# Antibody loops against ribosomal protein bS6

The target was bS6, a protein of the small subunit of the bacterial ribosome. Its site centred on one face of a helix and took in part of a second helix, a neighbouring strand and nearby loops. The binder was an antibody Fv, the paired variable domains of a heavy and a light chain.

Target sequence: MPLYEHVMIARQDLSNTQAEGLIEHFGTVLSDNGGKLVDHEYWGVKTMAYKINKNRKGHYAFLRSDAPAPAVHEMERLMRLHDDVMRVLTIKVDEHAELPSVQMQKREERGDRRERR

Starting design: VH: QVQLVQSGGGVVQPRRSLRLSCAASGFTFSDYSMHWVRQAPGKGLEWVAVIYFVTGKKYYADSVKGRFTVSRDNSKNTLYLQMNSLRAEDTSVYYCARLQISIDSKSGELIYKMTWGQGTLVTVSS VL: QPVLTQPPSASGSPGQRVTISCSGSSSVYLDDDGNWYQQLPGTAPKLLIYSGSNRASGVPDRFSGSKSGTSASLAISGLQSEDEAVYYCAASDRSLFVARVFGGGTKLTVL

Computed backbone of the complex, before any changes:
């Protein structure tokens, strides 16, 4: 099946528990539509380049899916309609990169540098 | 055909422990969140616990927090509920369940459907 | 704590129409994904209504659901003796989107 990567941005005022529940919710949608959410990274609350509905920050989730295009389109449609999801970006890819992502690797490297000092 | 076959119930004394099992077949077990729901004799349904499949997070009803642990073994397609420090009020039929979130092709609305196991009676009495 | 409230009992004679109410606290999504279940004695609950008003496969037309704000209603028209059961409403927890909250159940007696 085709491989996709997604960035989902949820409203800043959600709890971390609620943001993780959104990931679970959309993973379940993929499972019921013939796809699979194969992996994820929750990047936490981050500052956006532009404000969305007066919000400067949002919960960023990186998602990797192995799913037929119709299932991905339905998941995106539902994400765009969801009251708590501000933005979704989807890219079709040839292969999924290994986790942890560069985002998580940079955090780990900064932590190691601090400990050495 | 989706099946959830439960085992592990019985009669147990207060403050003891019991582990319930739920063997799944007919679907890709690792692609779904799994739930425990219980029903005390003559009473209503009470959601007990969930284990997520994407994040692996676990959540519990307040009535069982700190005493019950949900877990899964995806290699065995089996869901577990470890029940510690059992009380008389834990006496119930325990159901495992799978939640589906599908889409009605005509309306575009979400269909939240629970598929239930057969239930396992746990009796906590002295 | 999320709460769904139902009357503990309801009754009707064969052929009559019965309604069962359900009201939710602000911590549940009753309006969007409210379900109704039928539980016959000694069996697991069976889905009747999903998304507030849609009948599940194989459910007779005399069962209907409606929703308004934080309330939902199950109506059974043409009441039959086999409708004697406990009926539950259910909805998603606003904190845990995939967790289900159940009402206390309504025992329907067919007179």
């Amino acid at each position: 099946m085709p491989l996709y990567e997604h960035v989902m941005i949820a409203r800043q005022d959600l709890s971390n528990t609620q943001a993780e529940g959104l990931i679970e919710h959309f993973g379940t949608v993929l499972s019921d539509n013939g796809g699979k959410l194969v992996d994820h990274e929750y990047w936490g609350v981050k500052t956006m380049a532009y404000k969305i509905n007066k919000n400067r920050k949002g919960h960023y989730a990186f998602l990797r899916s192995d799913a037929p295009a119709p299932a991905v389109h339905e998941m995106e449609r539902l994400m765009r309609l969801h009251d708590d999801v501000m933005r979704v970006l989807t890219i079709k890819v040839d292969e999924h990169a290994e986790l942890p992502s560069v985002q998580m690797q940079k955090r780990e490297e900064r932590g190691d540098r601090r400990e050495r000092r | 055909q989706v099946q959830l076959v439960q085992s592990g119930g019985g009669v147990v004394q207060p403050r003891r422990s019991l582990r319930l099992s739920c063997a799944a077949s007919g679907f890709t077990f690792s692609d779904y969140s799994m739930h425990w729901v219980r029903q005390a004799p003559g009473k209503g349904l009470e959601w007990v616990a969930v284990i997520y499949f994407v994040t692996g997070k676990k959540y519990y009803a307040d009535s069982v927090k700190g005493r019950f642990t949900v877990s899964r073994d995806n290699s065995k397609n089996t869901l577990y509920l470890q029940m510690n420090s059992l009380r008389a009020e834990d006496t119930s039929v325990y159901y495992c369940a799978r939640l589906q979130i599908s889409i009605d092709s005509k309306s575009g609305e979400l269909i939240y459907k629970m598929t239930w196991g057969q239930g396992t009676l746990v009796t906590v009495s002295s | 704590q999320p709460v769904l409230t139902q009357p503990p009992s309801a009754s009707g004679s064969p052929g009559q129409r019965v309604t069962i109410s359900c009201s939710g606290s602000s911590s549940v999504y009753l309006d969007d994904d409210g379900n109704w279940y039928q539980q016959l004695p000694g069996t697991a609950p069976k889905l009747l209504i999903y998304s507030g008003s849609n009948r599940a496969s194989g459910v007779p037309d005399r069962f209907s659901g409606s929703k308004s704000g934080t309330s939902a209603s199950l109506a059974i028209s043409g009441l039959q003796s086999e409708d004697e059961a406990v009926y539950y409403c259910a909805a998603s927890d606003r904190s845990l989107f995939v967790a289900r909250v159940f009402g206390g159940g309504t025992k329907l007696t067919v007179l």

Residues are numbered sequentially along each chain, not by an antibody numbering scheme. All structures and binding outcomes here were computational predictions, and none was measured. Each variant carried one swap and was compared with the parent, meaning the best design up to that point.

## The heavy-chain loops and CDR-L1

Heavy-chain Tyr52Leu ranked far worse than the starting design. In CDR-H2, the tyrosine had rested against the target's Gly21 and Glu24, and with leucine the complex could not be modelled with confidence. A glycine leaves a flat patch on a helix that an aromatic ring can cover well. The shorter, branched leucine was probably a poor match for that patch.

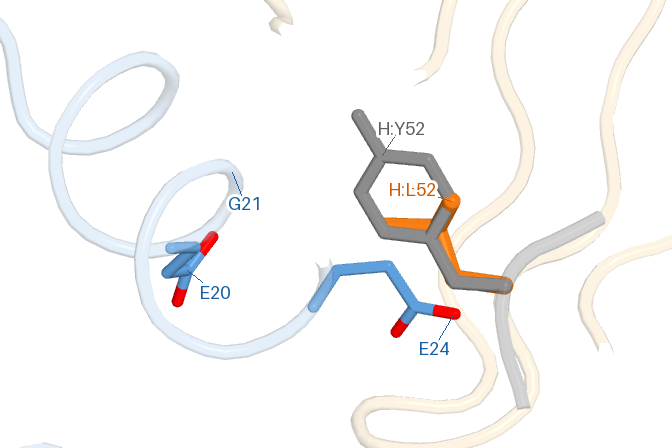
Heavy-chain Tyr52Leu beside Glu20, Gly21 and Glu24, with the old side chain in gray, the new one in orange and the target's residues in blue. Only one of the repeated predictions is pictured each time, with dashes for its possible hydrogen bonds; the text goes by what most predictions agree on, which may be fewer bonds.

Light-chain Tyr29Trp ranked about level with the parent, which was kept. This CDR-L1 tyrosine had only grazed the target's Asp84, and tryptophan found no consistent contact. Elsewhere, light-chain Arg94 gained a salt bridge to Asp84, while heavy-chain Val54 lost a backbone hydrogen bond to the target's His40. A larger ring seemed to offer little at this edge of the site.

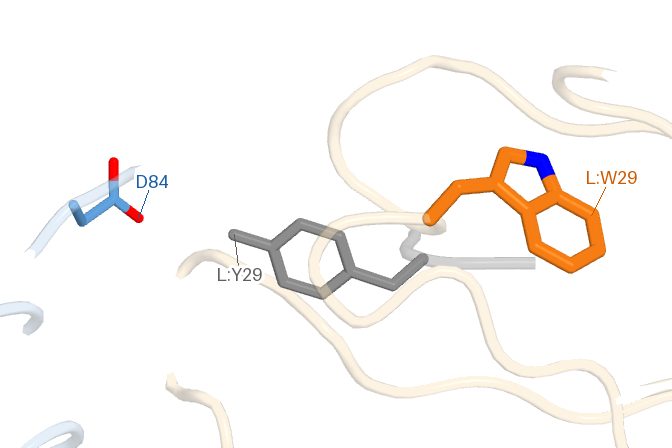
Light-chain Tyr29Trp near the target's Asp84.

With heavy-chain Gly108Pro, the variant ranked far worse. The glycine, in CDR-H3, had made a backbone hydrogen bond to the target's Arg77, and the proline variant had no reliable placement on the target. Glycine permits backbone angles that other residues resist, whereas proline restricts the backbone and lacks an amide hydrogen. The loop may have been unable to keep its shape.

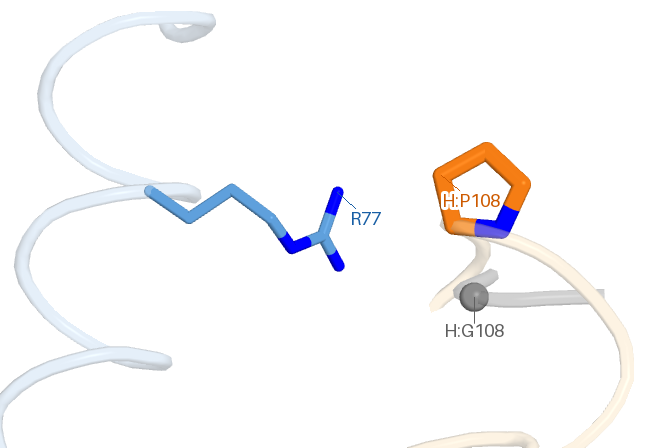
Heavy-chain Gly108Pro near the target's Arg77.

Heavy-chain Ile101Leu also ranked far worse. The isoleucine, another CDR-H3 residue, had nestled against the target's His25, Thr28 and Val29, with its backbone hydrogen-bonded to Asp32. No trustworthy model of the complex emerged with leucine. The two side chains are equal in size and similarly hydrophobic, but isoleucine branches closer to the backbone, which suggests that exact shape mattered here.

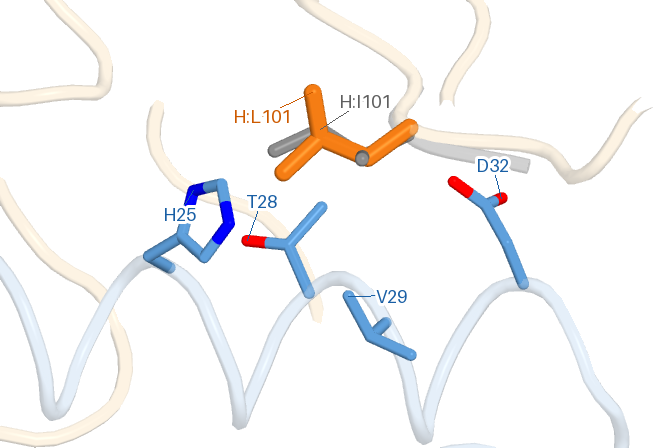
Heavy-chain Ile101Leu with the target's His25, Thr28, Val29 and Asp32.

## CDR-L3, CDR-H3 and CDR-H1

Light-chain Phe97Tyr ranked better and became the parent. In CDR-L3, the phenylalanine had lain against the target's Gln18, Gly21, Leu22 and His82. Tyrosine kept all of those contacts and added a hydrogen bond to Asp84. Its hydroxyl suited a place where a hydrophobic surface ended at an acidic residue, and this plausibly explained the gain.

Other contacts shifted too. Light-chain Arg94 gained a backbone hydrogen bond to the target's Gln18, heavy-chain Ser33 traded its hydrogen bond to Glu24 for simple packing, and heavy-chain Ser102 stopped packing against Asp32.

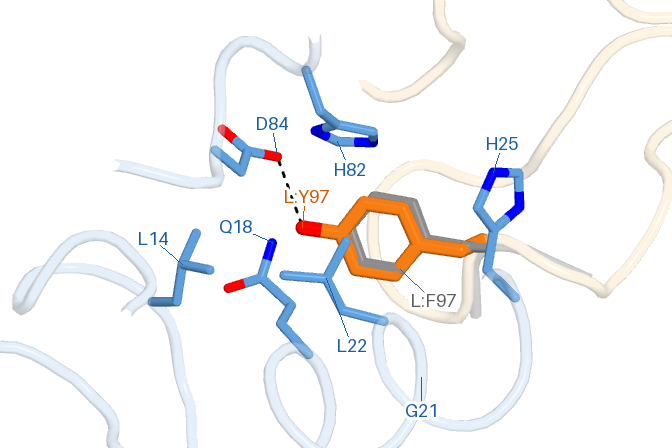
Light-chain Phe97Tyr among the target's Gln18, Gly21, Leu22, His82 and Asp84.

The heavy-chain Ile103Phe variant ranked far worse than this new parent. Isoleucine at this CDR-H3 position had touched the target's Asn33, Glu74 and Leu78. Phenylalanine kept Glu74 but met Arg77 in place of the other two. The backbone hydrogen bond from heavy-chain Gly108 to Arg77 disappeared, as did the packing of heavy-chain Asp31 against Lys36. The ring was probably too bulky for the space between the helices and displaced its own loop.

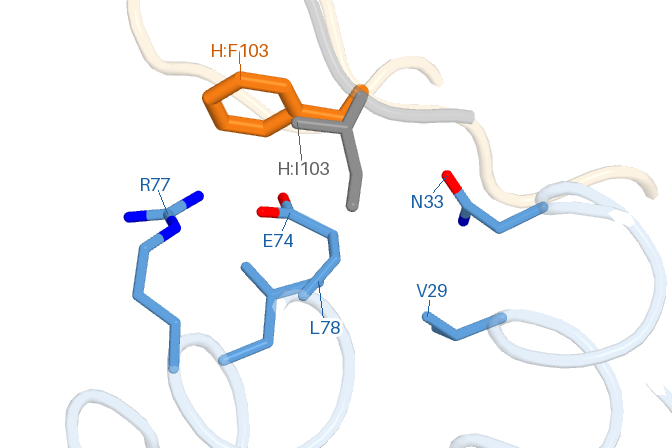
Heavy-chain Ile103Phe with the target's Asn33, Glu74, Arg77 and Leu78.

Heavy-chain Asp31Gly left the ranking essentially unchanged and was not carried forward. The CDR-H1 aspartate had packed against the target's Lys36 and formed a salt bridge with it. Glycine gave up both but kept the backbone hydrogen bond to the target's Ser31, and heavy-chain Tyr32 gained contact with Thr28. Surface salt bridges often contribute little because water competes for both charges, and that may have applied here.

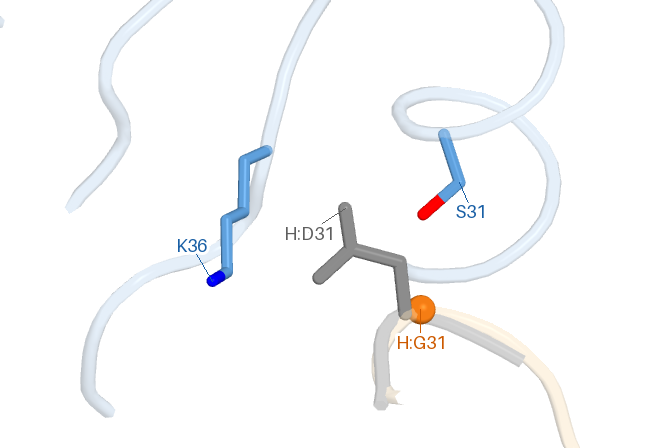
Heavy-chain Asp31Gly beside the target's Ser31 and Lys36.

Swapping light-chain Tyr97 to threonine, Tyr97Thr, gave a variant that ranked far worse. The tyrosine had covered the target's Gln18, Gly21, Leu22 and His82 while bonding to Asp84, and the threonine variant's position on the target was uncertain. Threonine also has a hydroxyl, but on a short side chain that could presumably neither fill the space nor reach the aspartate.

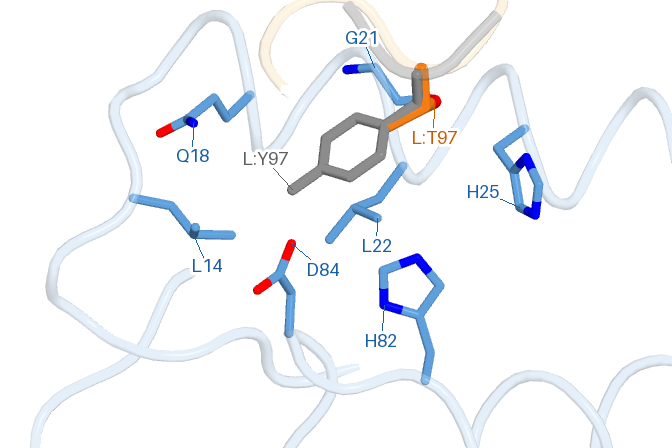
Light-chain Tyr97Thr with the target's Gln18, Gly21, Leu22, His82 and Asp84.

Next door in CDR-L3, light-chain Leu96Ile ranked worse. Leucine had lightly brushed the target's Thr17 and Gly21, and isoleucine brushed only Thr17. Light-chain Arg94 lost its backbone hydrogen bond to Gln18. Around the target's Glu24, heavy-chain Ser33 went from packing back to hydrogen bonding, and heavy-chain Thr55 gained a backbone hydrogen bond. So faint a direct contact hardly explained the result, though branching near the backbone may have altered the loop's shape.

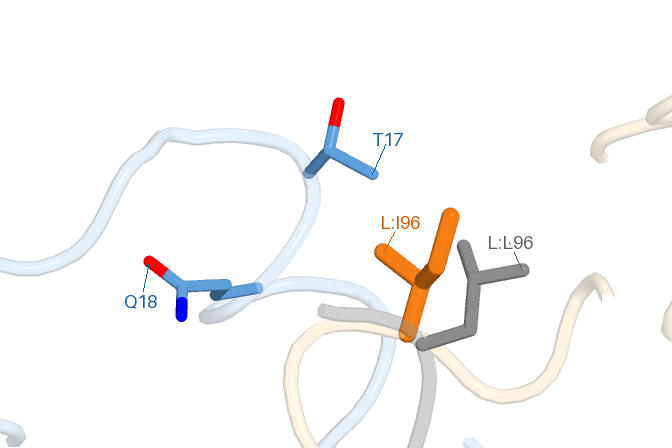
Light-chain Leu96Ile near the target's Thr17 and Gln18.

## The light-chain side of the interface

Light-chain Leu30Phe ranked better, and it joined Phe97Tyr in the parent. Neither side chain at this CDR-L1 position made a lasting contact with the target. Its neighbour, light-chain Tyr29, gave up a hydrogen bond to the target's Asp84 and instead packed against and hydrogen-bonded to His82. Light-chain Asp31 also came close to the target's Asp83, normally an unfavourable meeting of like charges. The benefit was probably indirect, with the phenylalanine changing how the loop presented Tyr29.

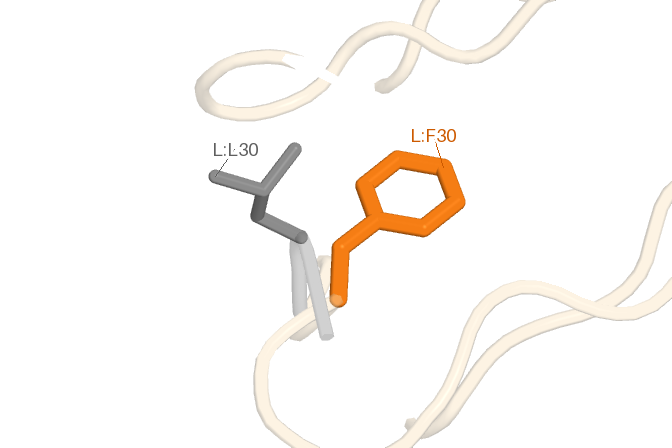
Light-chain Leu30Phe, with no target residue close enough to be drawn.

Against that parent, light-chain Tyr97Gly ranked far worse. The tyrosine's packing against the target's Gln18, Gly21, Leu22, His82 and Asp84 shrank to a faint touch on Gly21, and its hydrogen bond to Asp84 vanished. Light-chain Tyr29 lost its hold on His82 as well. Around the target's Glu24, heavy-chain Ser33 and Thr55 gained hydrogen bonds while Phe53 lost packing. The new bonds evidently did not make up for the missing ring.

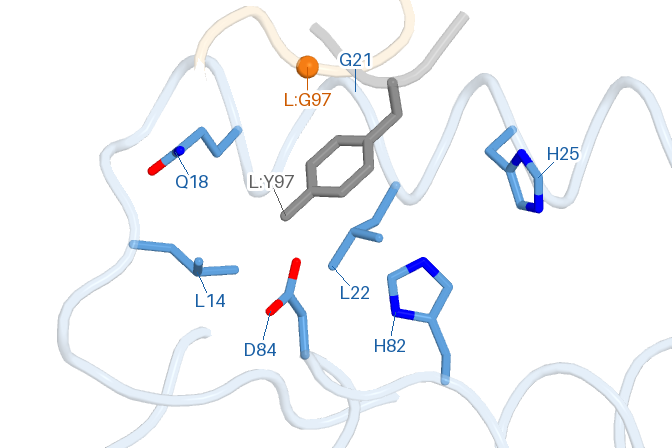
Light-chain Tyr97Gly with the target's Gln18, Gly21, Leu22, His82 and Asp84.

Light-chain Tyr97Thr, now tried alongside Leu30Phe, again ranked far worse. Where tyrosine had spanned the target's surface from Gln18 to Asp84, threonine once more yielded no dependable arrangement of the complex. Taken together, the variants at this position suggested that the aromatic ring was the main requirement and the hydroxyl a useful addition.

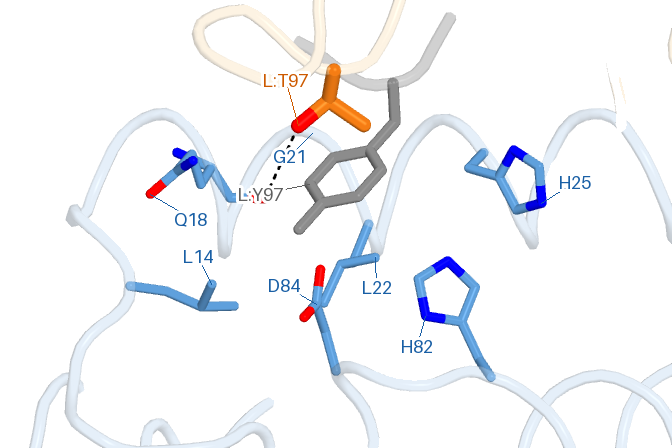
Light-chain Tyr97Thr in the Leu30Phe background, with the target's Gln18, Gly21, Leu22, His82 and Asp84.

## CDR-H3 and the charged edges

Heavy-chain Tyr112Gln ranked much like the parent and was set aside. This CDR-H3 tyrosine had leaned on the target's His25, which glutamine only skimmed. Heavy-chain Gln100 also lost its hydrogen bond to the target's Asp32. Neither interaction appeared essential, perhaps because heavy-chain Ile101 and light-chain Val98 already covered His25.

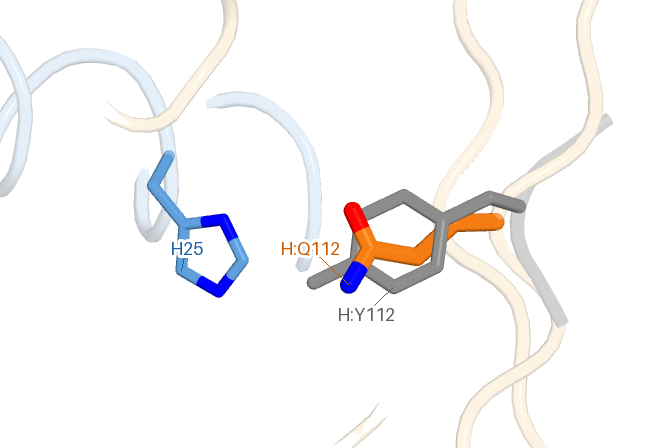
Heavy-chain Tyr112Gln beside the target's His25.

Heavy-chain Gln100Gly produced a variant that ranked better and took over as parent. The CDR-H3 glutamine had packed against and hydrogen-bonded to the target's Asp32, whereas glycine made only slight contact with Thr28 and Asp32. However, heavy-chain Arg98 now formed a salt bridge with Asp32, and heavy-chain Ile101 gained a backbone hydrogen bond to Asn33. Removing the side chain may have made room for a charged partner to reach the aspartate and let the backbone settle closer.

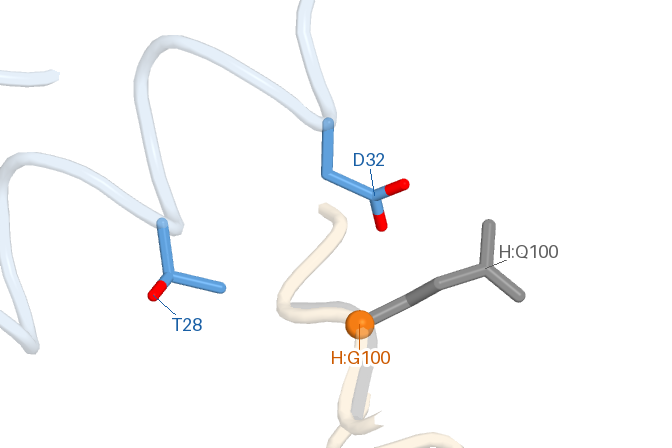
Heavy-chain Gln100Gly near the target's Thr28 and Asp32.

Light-chain Arg94Tyr ranked far worse. The CDR-L3 arginine had formed a salt bridge with the target's Asp84, despite lying near the like-charged Arg11. Tyrosine kept only the backbone hydrogen bond to Gln18. On the heavy chain, Lys57 lost its salt bridge to the target's Glu20 and Tyr32 its hydrogen bond to the backbone of Ser31, while Ser33 gained a hydrogen bond to Glu24. Positive charge beside Asp84 was probably valuable, although the scattered losses suggested a wider shift in the fit as well.

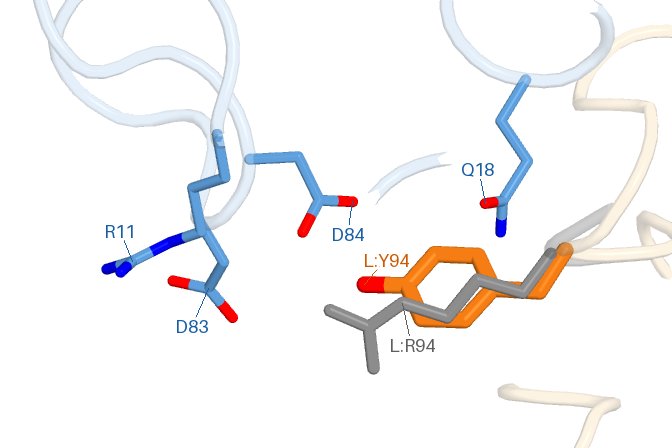
Light-chain Arg94Tyr with the target's Arg11, Gln18, Asp83 and Asp84.

Heavy-chain Asp31Gln made no appreciable difference to the ranking, so the parent stood. Glutamine replaced the salt bridge to the target's Lys36 with packing and kept the backbone hydrogen bond to Ser31. It also added hydrogen bonds to Ser31 and the backbone of Gly35. With aspartate, glycine and glutamine all faring alike, the side chain at this position seemed to matter little.

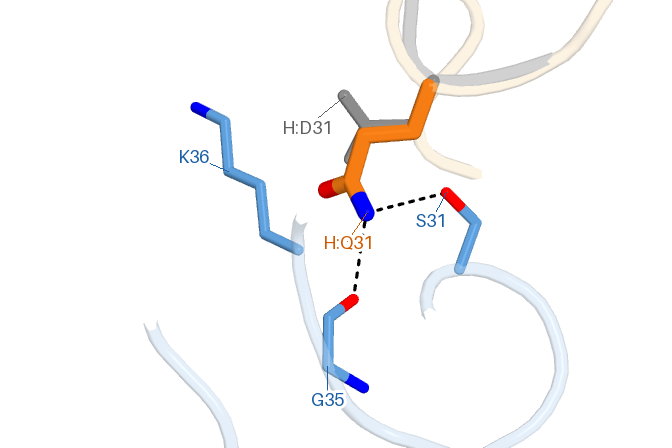
Heavy-chain Asp31Gln with the target's Ser31, Gly35 and Lys36.

## The whole interface

The best design carried light-chain Phe97Tyr/Leu30Phe and heavy-chain Gln100Gly. It ranked far better than the starting design, and its interface was predicted with confidence.

Final design: VH: QVQLVQSGGGVVQPRRSLRLSCAASGFTFSDYSMHWVRQAPGKGLEWVAVIYFVTGKKYYADSVKGRFTVSRDNSKNTLYLQMNSLRAEDTSVYYCARLGISIDSKSGELIYKMTWGQGTLVTVSS VL: QPVLTQPPSASGSPGQRVTISCSGSSSVYFDDDGNWYQQLPGTAPKLLIYSGSNRASGVPDRFSGSKSGTSASLAISGLQSEDEAVYYCAASDRSLYVARVFGGGTKLTVL

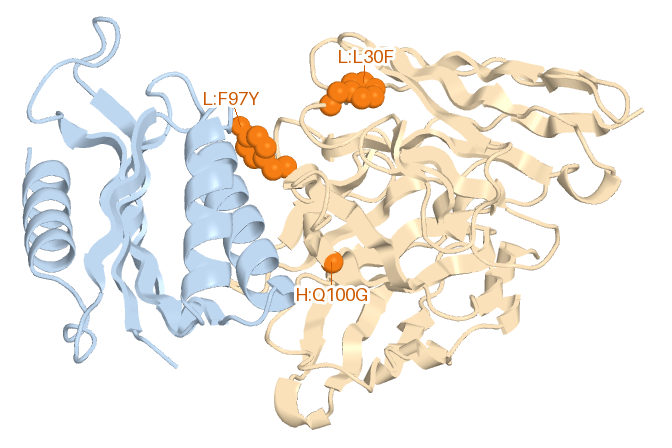
The final complex, with the target in pale blue, the binder in pale orange and the side chains that differ from the start as orange spheres.

The predictions favoured aromatic rings around the target's Gly21: tyrosine at heavy-chain 52 and at light-chain 97, where the ring also covered Leu22 and His82 and the hydroxyl reached Asp84. In CDR-H3, they favoured isoleucine at 101 against His25, Thr28 and Val29, isoleucine at 103 against Leu78, and glycine at 108 beside Arg77.

Arginines were favoured opposite the target's aspartates, with light-chain Arg94 at Asp84 and heavy-chain Arg98 at Asp32, the latter apparently helped by glycine at heavy-chain 100. Phenylalanine at light-chain 30 and leucine at light-chain 96 seemed to help through loop shape. Heavy-chain 31 and 112 and light-chain 29 tolerated the swaps tried.

For predicted binding to this target, the changes to avoid were replacing the rings at heavy-chain 52 or light-chain 97 with smaller side chains, reshaping or enlarging the CDR-H3 isoleucines, putting proline at heavy-chain 108, and giving up the positive charge at light-chain 94.